# Side-chain changes in a nanobody against a Lactobacillaceae reductase

The target, a reductase from Lactobacillaceae: MLFKYKDDYQKIVYDLLSLVPNMDKMDRITDEIDWYQDDDSRNFYLWKDQNDNWSGLLGVEDKEQNLLIRRLILVPEMFTLPNCFKMLDELEKIDLGKKIVGSLETAKVCEEWEQAQNE

The starting nanobody, numbered sequentially along its chain: QVQLVETGGGLVQPGGSLKLSCAASGSDIDDYVMGWYRQAPGKQRELVATMLGDFPVNSEDSVKGRFTISRDNAKNTVYLQMNSLKPEDTAVYYCNAIDYYNPSAQYWGQGTQVTVSS

All structures and binding outcomes here are computed predictions, not measurements.

## 1. Y101->D

Binder Y101, in CDR3, rests against E105 on a target helix and is changed to aspartate. For the Y101->D mutant, predicted affinity declines sharply.

No reliable bound arrangement emerges. Losing the ring probably removes important packing, and placing a negative charge near a glutamate may add to the cost. The starting nanobody remains the parent sequence.

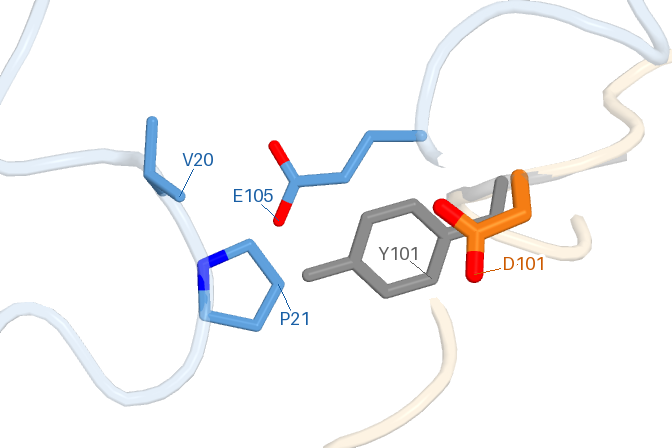
Y101->D laid onto the parent's pose near target V20, P21 and E105, with the old side chain gray, the new one orange and target residues blue. In every panel, a dashed line is a polar contact in that particular model; the discussion ignores those that don't recur across predictions.

## 2. F55->Y

In CDR2, binder F55 lies against target S18 and L19, and the change adds a hydroxyl to its ring. With F55->Y, predicted binding goes up.

The tyrosine keeps target L19 but trades S18 for the loop residues V75 and P76. A polar tip may favor a ring position closer to that loop. Y55 enters the parent sequence.

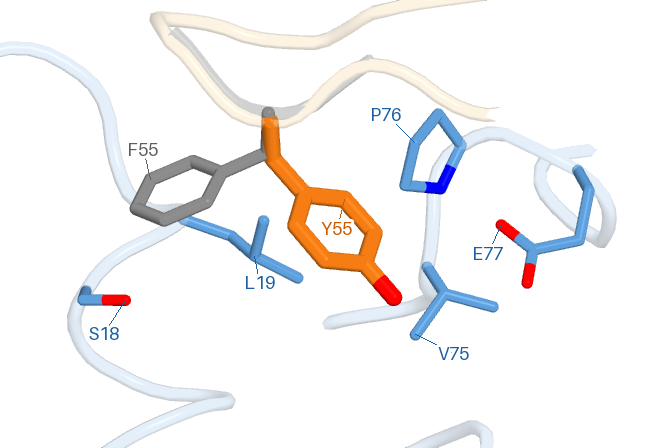
F55->Y with target S18, L19, V75, P76 and E77.

## 3. V57->I

Binder V57, in CDR2, contacts target E77, and isoleucine extends it by one carbon. Checked in silico, V57->I looks like a major downgrade.

The mutant cannot be placed on the target with confidence. Since both side chains are branched and nonpolar, a shortage of room is the likeliest cause. Valine stays.

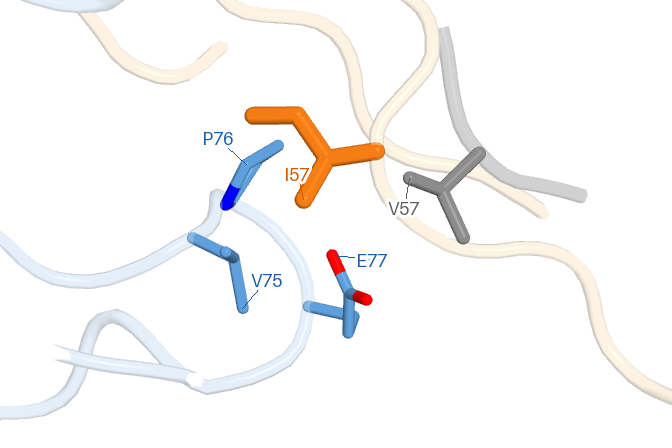
V57->I laid onto the parent's pose, beside target V75, P76 and E77.

## 4. Y101->H

In the current parent sequence, Y101 touches both P21 and E105 of the target. Histidine offers a smaller, more polar ring. The computed binding verdict on Y101->H is much worsened.

H101 forms a hydrogen bond to the backbone of target E105, but the tyrosine's packing is gone. The new bond apparently cannot replace a broad ring spanning a loop and a helix, and the change is dropped.

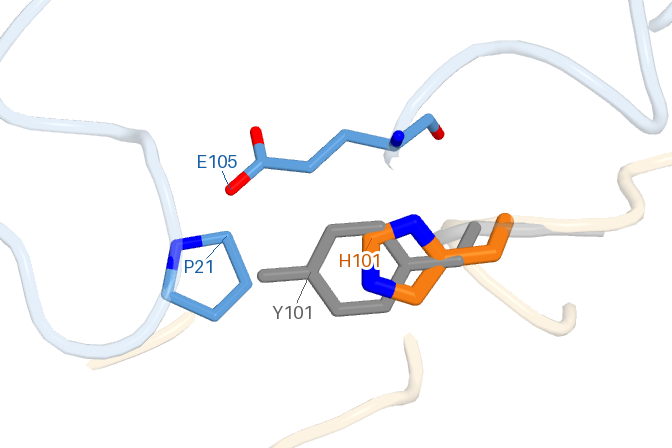
Y101->H with target P21 and E105.

## 5. Y101->G

Glycine removes the side chain with which binder Y101 meets target P21 and E105. By prediction, Y101->G probably impairs binding severely.

The modelled complex becomes uncertain. Glycine carries no charge, so repulsion is not needed to explain a loss here. The missing ring may be enough, perhaps aggravated by a more flexible CDR3. Tyrosine is retained.

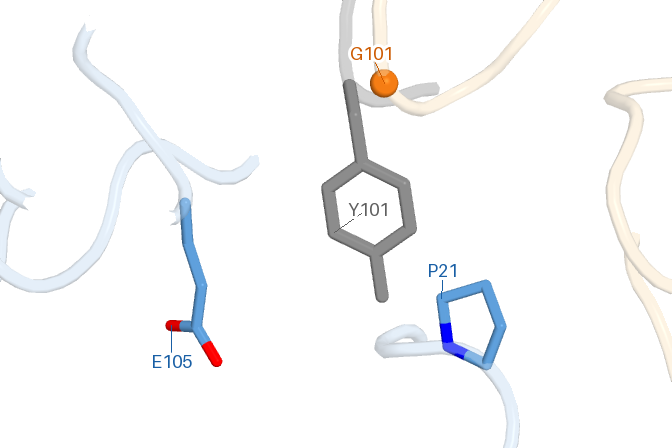
Y101->G with target P21 and E105.

## 6. S104->Y

Binder S104, in CDR3, only grazes target L81 and E112 in the current parent sequence. Tyrosine keeps a hydroxyl but carries it on a long aromatic side chain. For the S104->Y mutant, computed affinity falls steeply.

No dependable pose is found. Light contact need not mean spare room, and the ring may crowd the helices bearing these target residues. Serine remains.

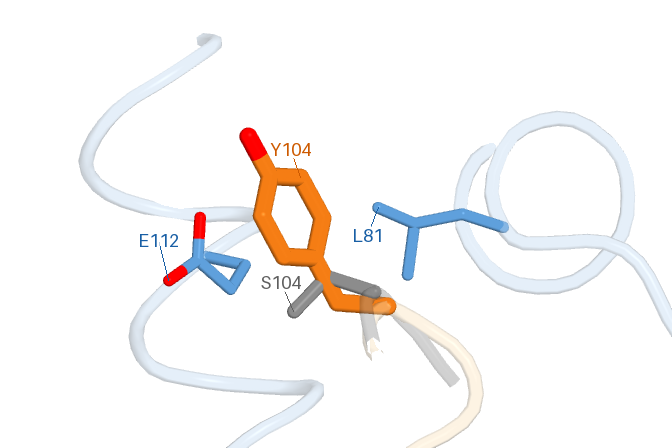
S104->Y with target L81 and E112.

## 7. P103->V

Binder P103, in CDR3, sits against the hydrophobic target residues F79 and L81. Valine is similar in size but lacks proline's backbone constraint. With P103->V, predicted binding stays about where it was.

V103 preserves both contacts and adds target T80. A compact nonpolar side chain seems sufficient, and the extra contact brings no evident benefit. The parent sequence keeps proline.

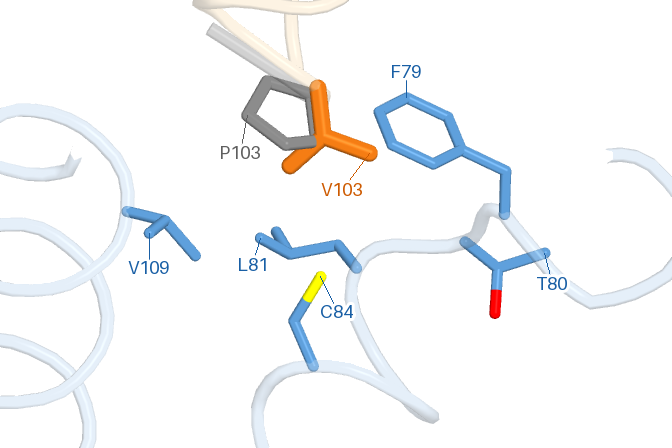
P103->V with target F79, T80, L81, C84 and V109.

## 8. L52->A

In CDR2, binder L52 touches target L19 and P76, and alanine trims it to a methyl group. Checked in silico, L52->A looks like an even trade.

A52 keeps target P76 and loses L19, while binder D30 gains a hydrogen bond to the backbone of target N22. Either leucine's reach matters little or the new bond offsets its loss. The change is not carried forward.

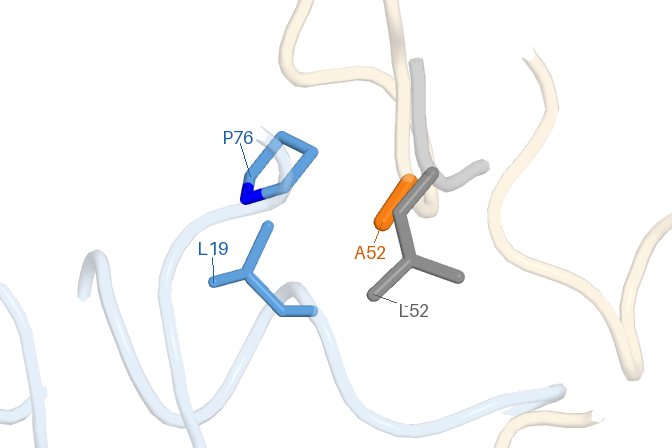
L52->A with target L19 and P76.

## 9. Y100->L

Binder Y100, in CDR3, nestles against target P21 and F79. Leucine is hydrophobic but has neither ring nor hydroxyl. The predicted binding verdict on Y100->L is greatly worsened.

The mutant has no convincing bound position. Flat rings often stack well with proline and phenylalanine, but this change cannot separate the value of tyrosine's ring from that of its hydroxyl. Y100 is kept.

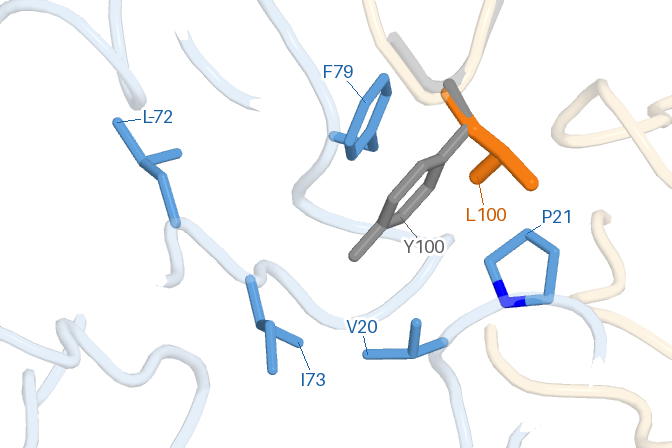
Y100->L laid onto the parent's pose, among target V20, P21, L72, I73 and F79.

## 10. Y100->F

Phenylalanine preserves the ring that binder Y100 presents to target P21 and F79, removing only the hydroxyl. Y100->F is predicted to impair binding heavily.

Again the pose is unresolved, so a ring alone appears insufficient. The hydroxyl seems to matter, although the parent's contacts show no hydrogen bond from it to the target and do not explain why. The parent sequence is unchanged.

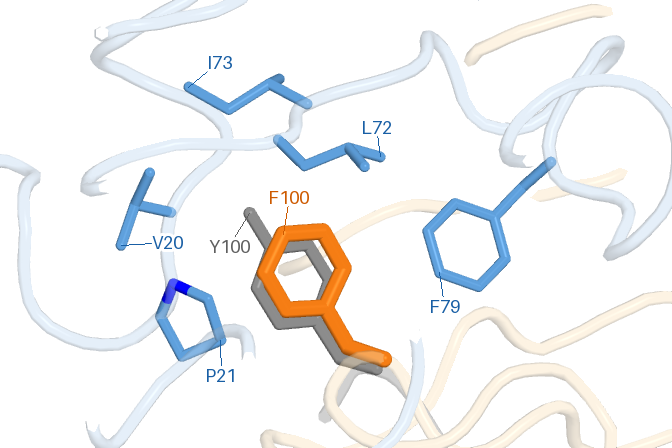
Y100->F laid onto the parent's pose, among target V20, P21, L72, I73 and F79.

## 11. D30->V

Binder D30, in CDR1, makes only glancing contact with target P21. Valine replaces its charge with a nonpolar branch. For the D30->V mutant, expected affinity holds roughly steady.

V30 brushes target P21 and N22 without settling against either. The position probably lies at the rim, where this difference in chemistry counts for little. Aspartate stays.

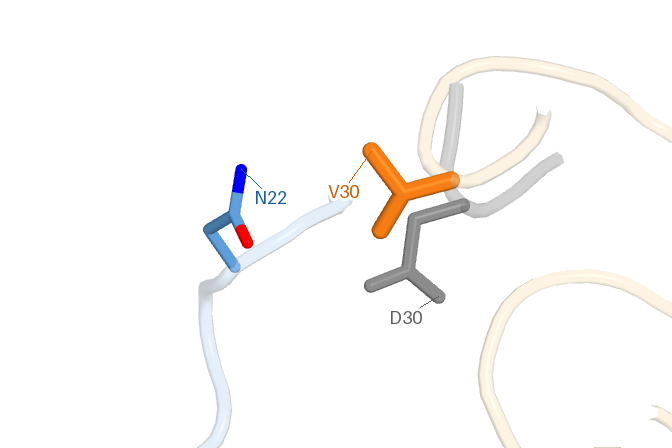
D30->V with target N22.

## 12. P56->A

Binder P56, in CDR2, has no consistent contact with the target, and alanine frees its backbone from the proline ring. With P56->A, modelled binding goes up.

A56 makes no consistent contact either, but its neighbor Y55 gains a hydrogen bond to target E77. The benefit is plausibly indirect, with a less constrained loop letting the tyrosine hydroxyl reach the glutamate. A56 joins Y55 in the parent sequence.

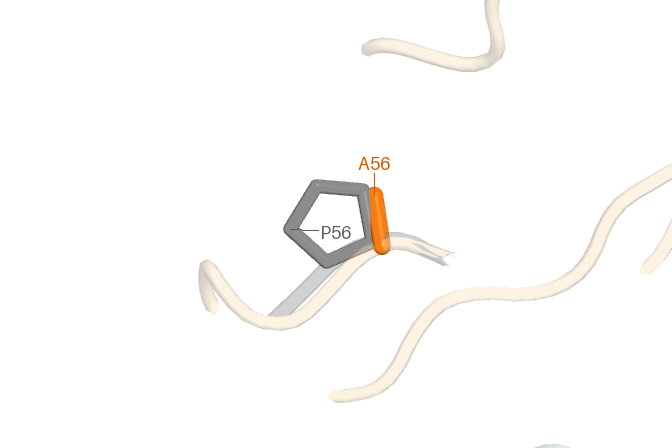
P56->A, with no target residue close enough to be drawn.

## 13. Y100->L

Leucine now replaces binder Y100 in the parent sequence carrying A56, where the tyrosine still meets target P21 and F79. Checked in silico, Y100->L looks like a severe downgrade.

As before, no trustworthy complex results. The gain in CDR2 evidently does not relieve the dependence on this CDR3 tyrosine, which is retained.

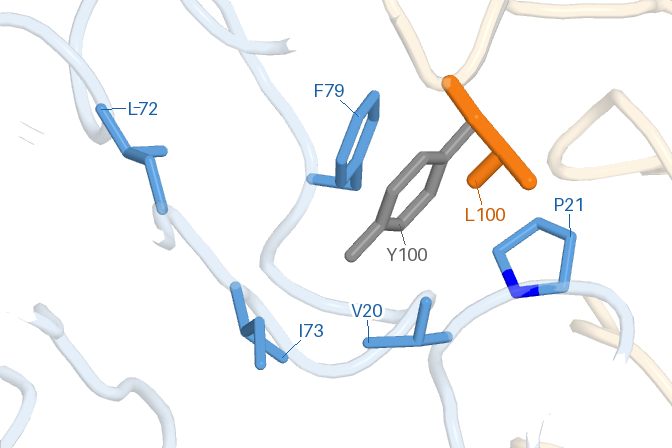
Y100->L laid onto the parent's pose, near target V20, P21, L72, I73 and F79.

## 14. P103->V

In the updated parent sequence, P103 contacts target F79 and V109, and valine again takes its place. The computed binding verdict on P103->V is essentially steady.

V103 lies against target F79, T80 and L81, giving up V109. Contact with F79 is common to both side chains, which suggests that the surrounding partners can be exchanged at little cost. Proline remains.

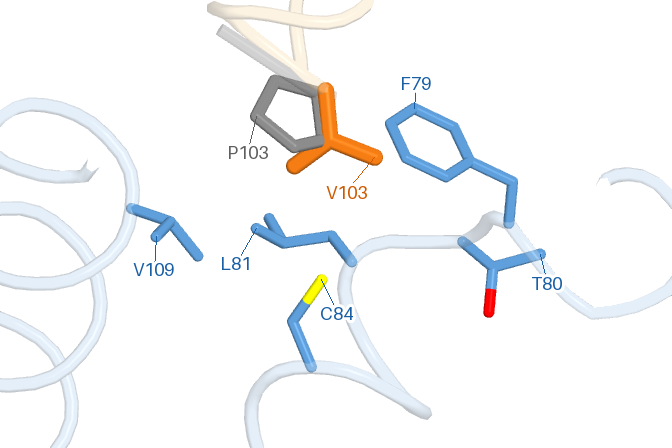
P103->V beside target F79, T80, L81, C84 and V109.

## 15. L52->E

Glutamate introduces a negative charge where binder L52 meets target L19 and P76. By prediction, L52->E probably weakens binding a great deal.

The mutant finds no well-defined pose. Because alanine is tolerated, lost leucine packing is unlikely to be the whole cause. More likely, a carboxylate pays heavily for shedding water against a nonpolar patch, and nearby target E77 may repel it. The change is discarded.

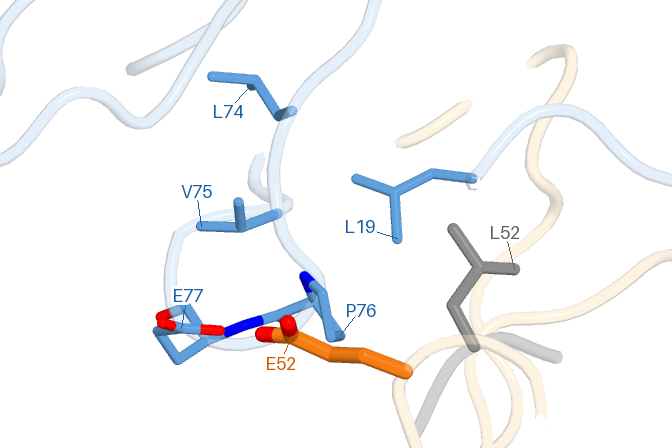
L52->E laid onto the parent's pose, near target L19, L74, V75, P76 and E77.

## 16. Y101->L

Leucine puts an aliphatic side chain where binder Y101 spans target P21 and E105. For the Y101->L mutant, predicted affinity drops sharply.

L101 reaches target E105 but not P21. Elsewhere, binder P103 picks up target L81, and binder Y55 loses its hydrogen bond to target E77. As with histidine, the shorter side chain seems unable to bridge both partners, and the interface may shift in response. Y101 stays.

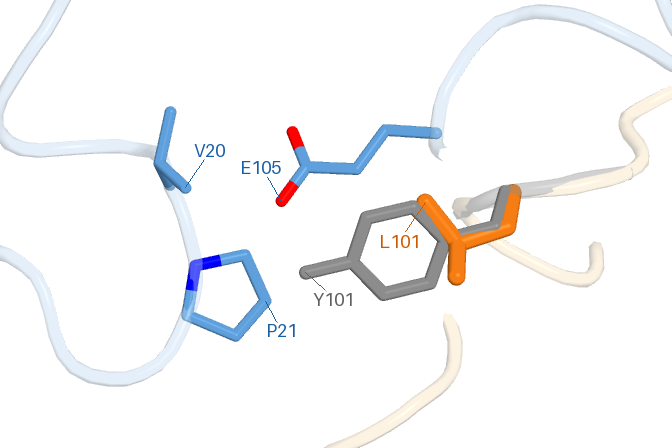
Y101->L with target V20, P21 and E105.

## 17. L52->I

Binder L52, lying against target L19 and P76, becomes its isomer isoleucine. With L52->I, computed binding stays about level.

I52 holds both contacts, consistent with a site that accepts different nonpolar shapes. The hydrogen bond from binder Y55 to target E77 disappears without a clear penalty, so that bond may not fully explain the benefit of A56. The parent sequence keeps leucine.

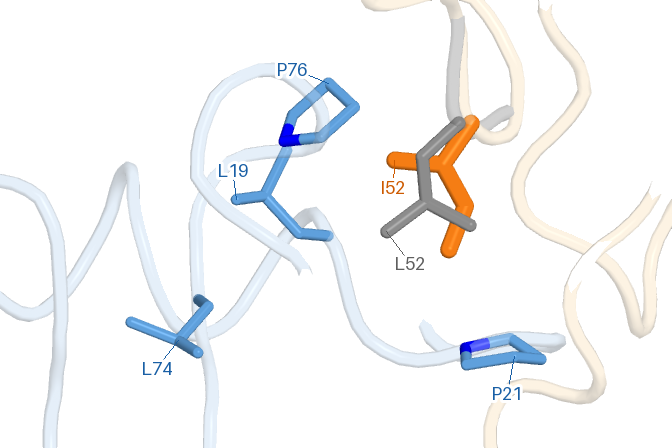
L52->I with target L19, P21, L74 and P76.

## 18. Y101->P

Proline sets a small, rigid ring in place of binder Y101, which contacts target P21 and E105. Checked in silico, Y101->P looks like a large downgrade.

Binder P101 touches only target E105, while binder P103 gains target T80 and L81. These additions apparently cannot make up for the missing tyrosine and its contact with P21, and proline may also distort CDR3. The change is not kept.

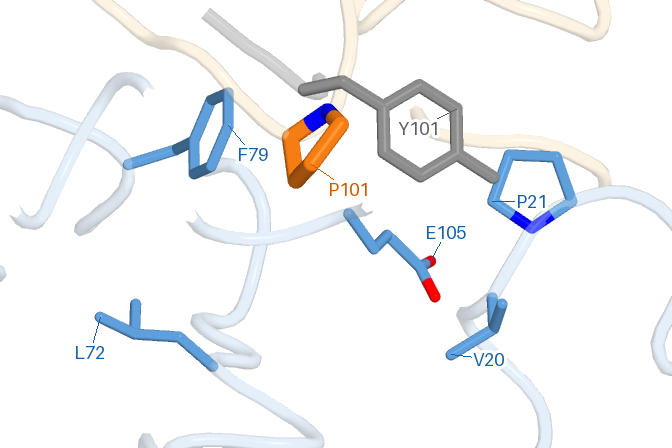
Y101->P with target V20, P21, L72, F79 and E105.

## The final design and what the target favors

The best design carries F55->Y + P56->A and is predicted to bind far better than the starting nanobody, with a confidently modelled interface.

Its sequence: QVQLVETGGGLVQPGGSLKLSCAASGSDIDDYVMGWYRQAPGKQRELVATMLGDYAVNSEDSVKGRFTISRDNAKNTVYLQMNSLKPEDTAVYYCNAIDYYNPSAQYWGQGTQVTVSS

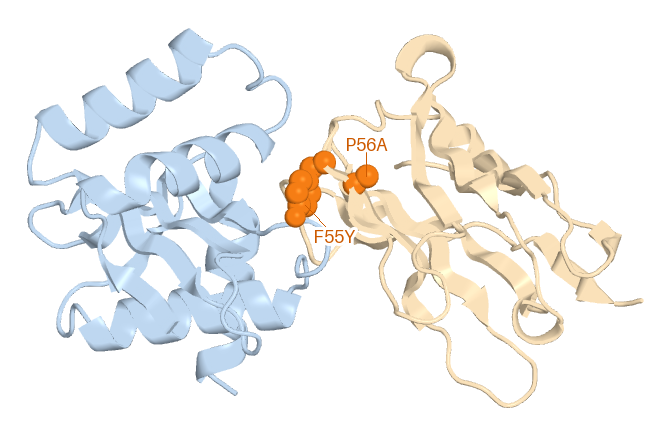
The whole final complex, with the target pale blue, the binder pale orange and the side chains that differ from the start as orange spheres.

The predictions favor tyrosine at both binder positions 100 and 101. Y100 joins target P21 to F79, and neither leucine nor phenylalanine can stand in for it. Y101 spans target P21 and E105, and aspartate, histidine, glycine, leucine and proline all fare far worse. Nearby, binder position 103 accepts proline or valine against target F79. Position 104 favors the small serine over tyrosine, and in the final model it forms a hydrogen bond to target E112.

In CDR2, the predictions favor tyrosine at 55, covering target L19 and P76 and offering a hydrogen bond to E77, with alanine in place of proline beside it at 56. Binder position 52 accepts nonpolar side chains from alanine to leucine and isoleucine, whereas 57 prefers valine to the slightly larger isoleucine. Binder V33, T50, I98 and N102 also contact the target, but their preferences are untested.

The changes to avoid, by these predictions, are replacing Y100 or Y101, putting a negative charge at 52, and adding bulk at 57 or 104.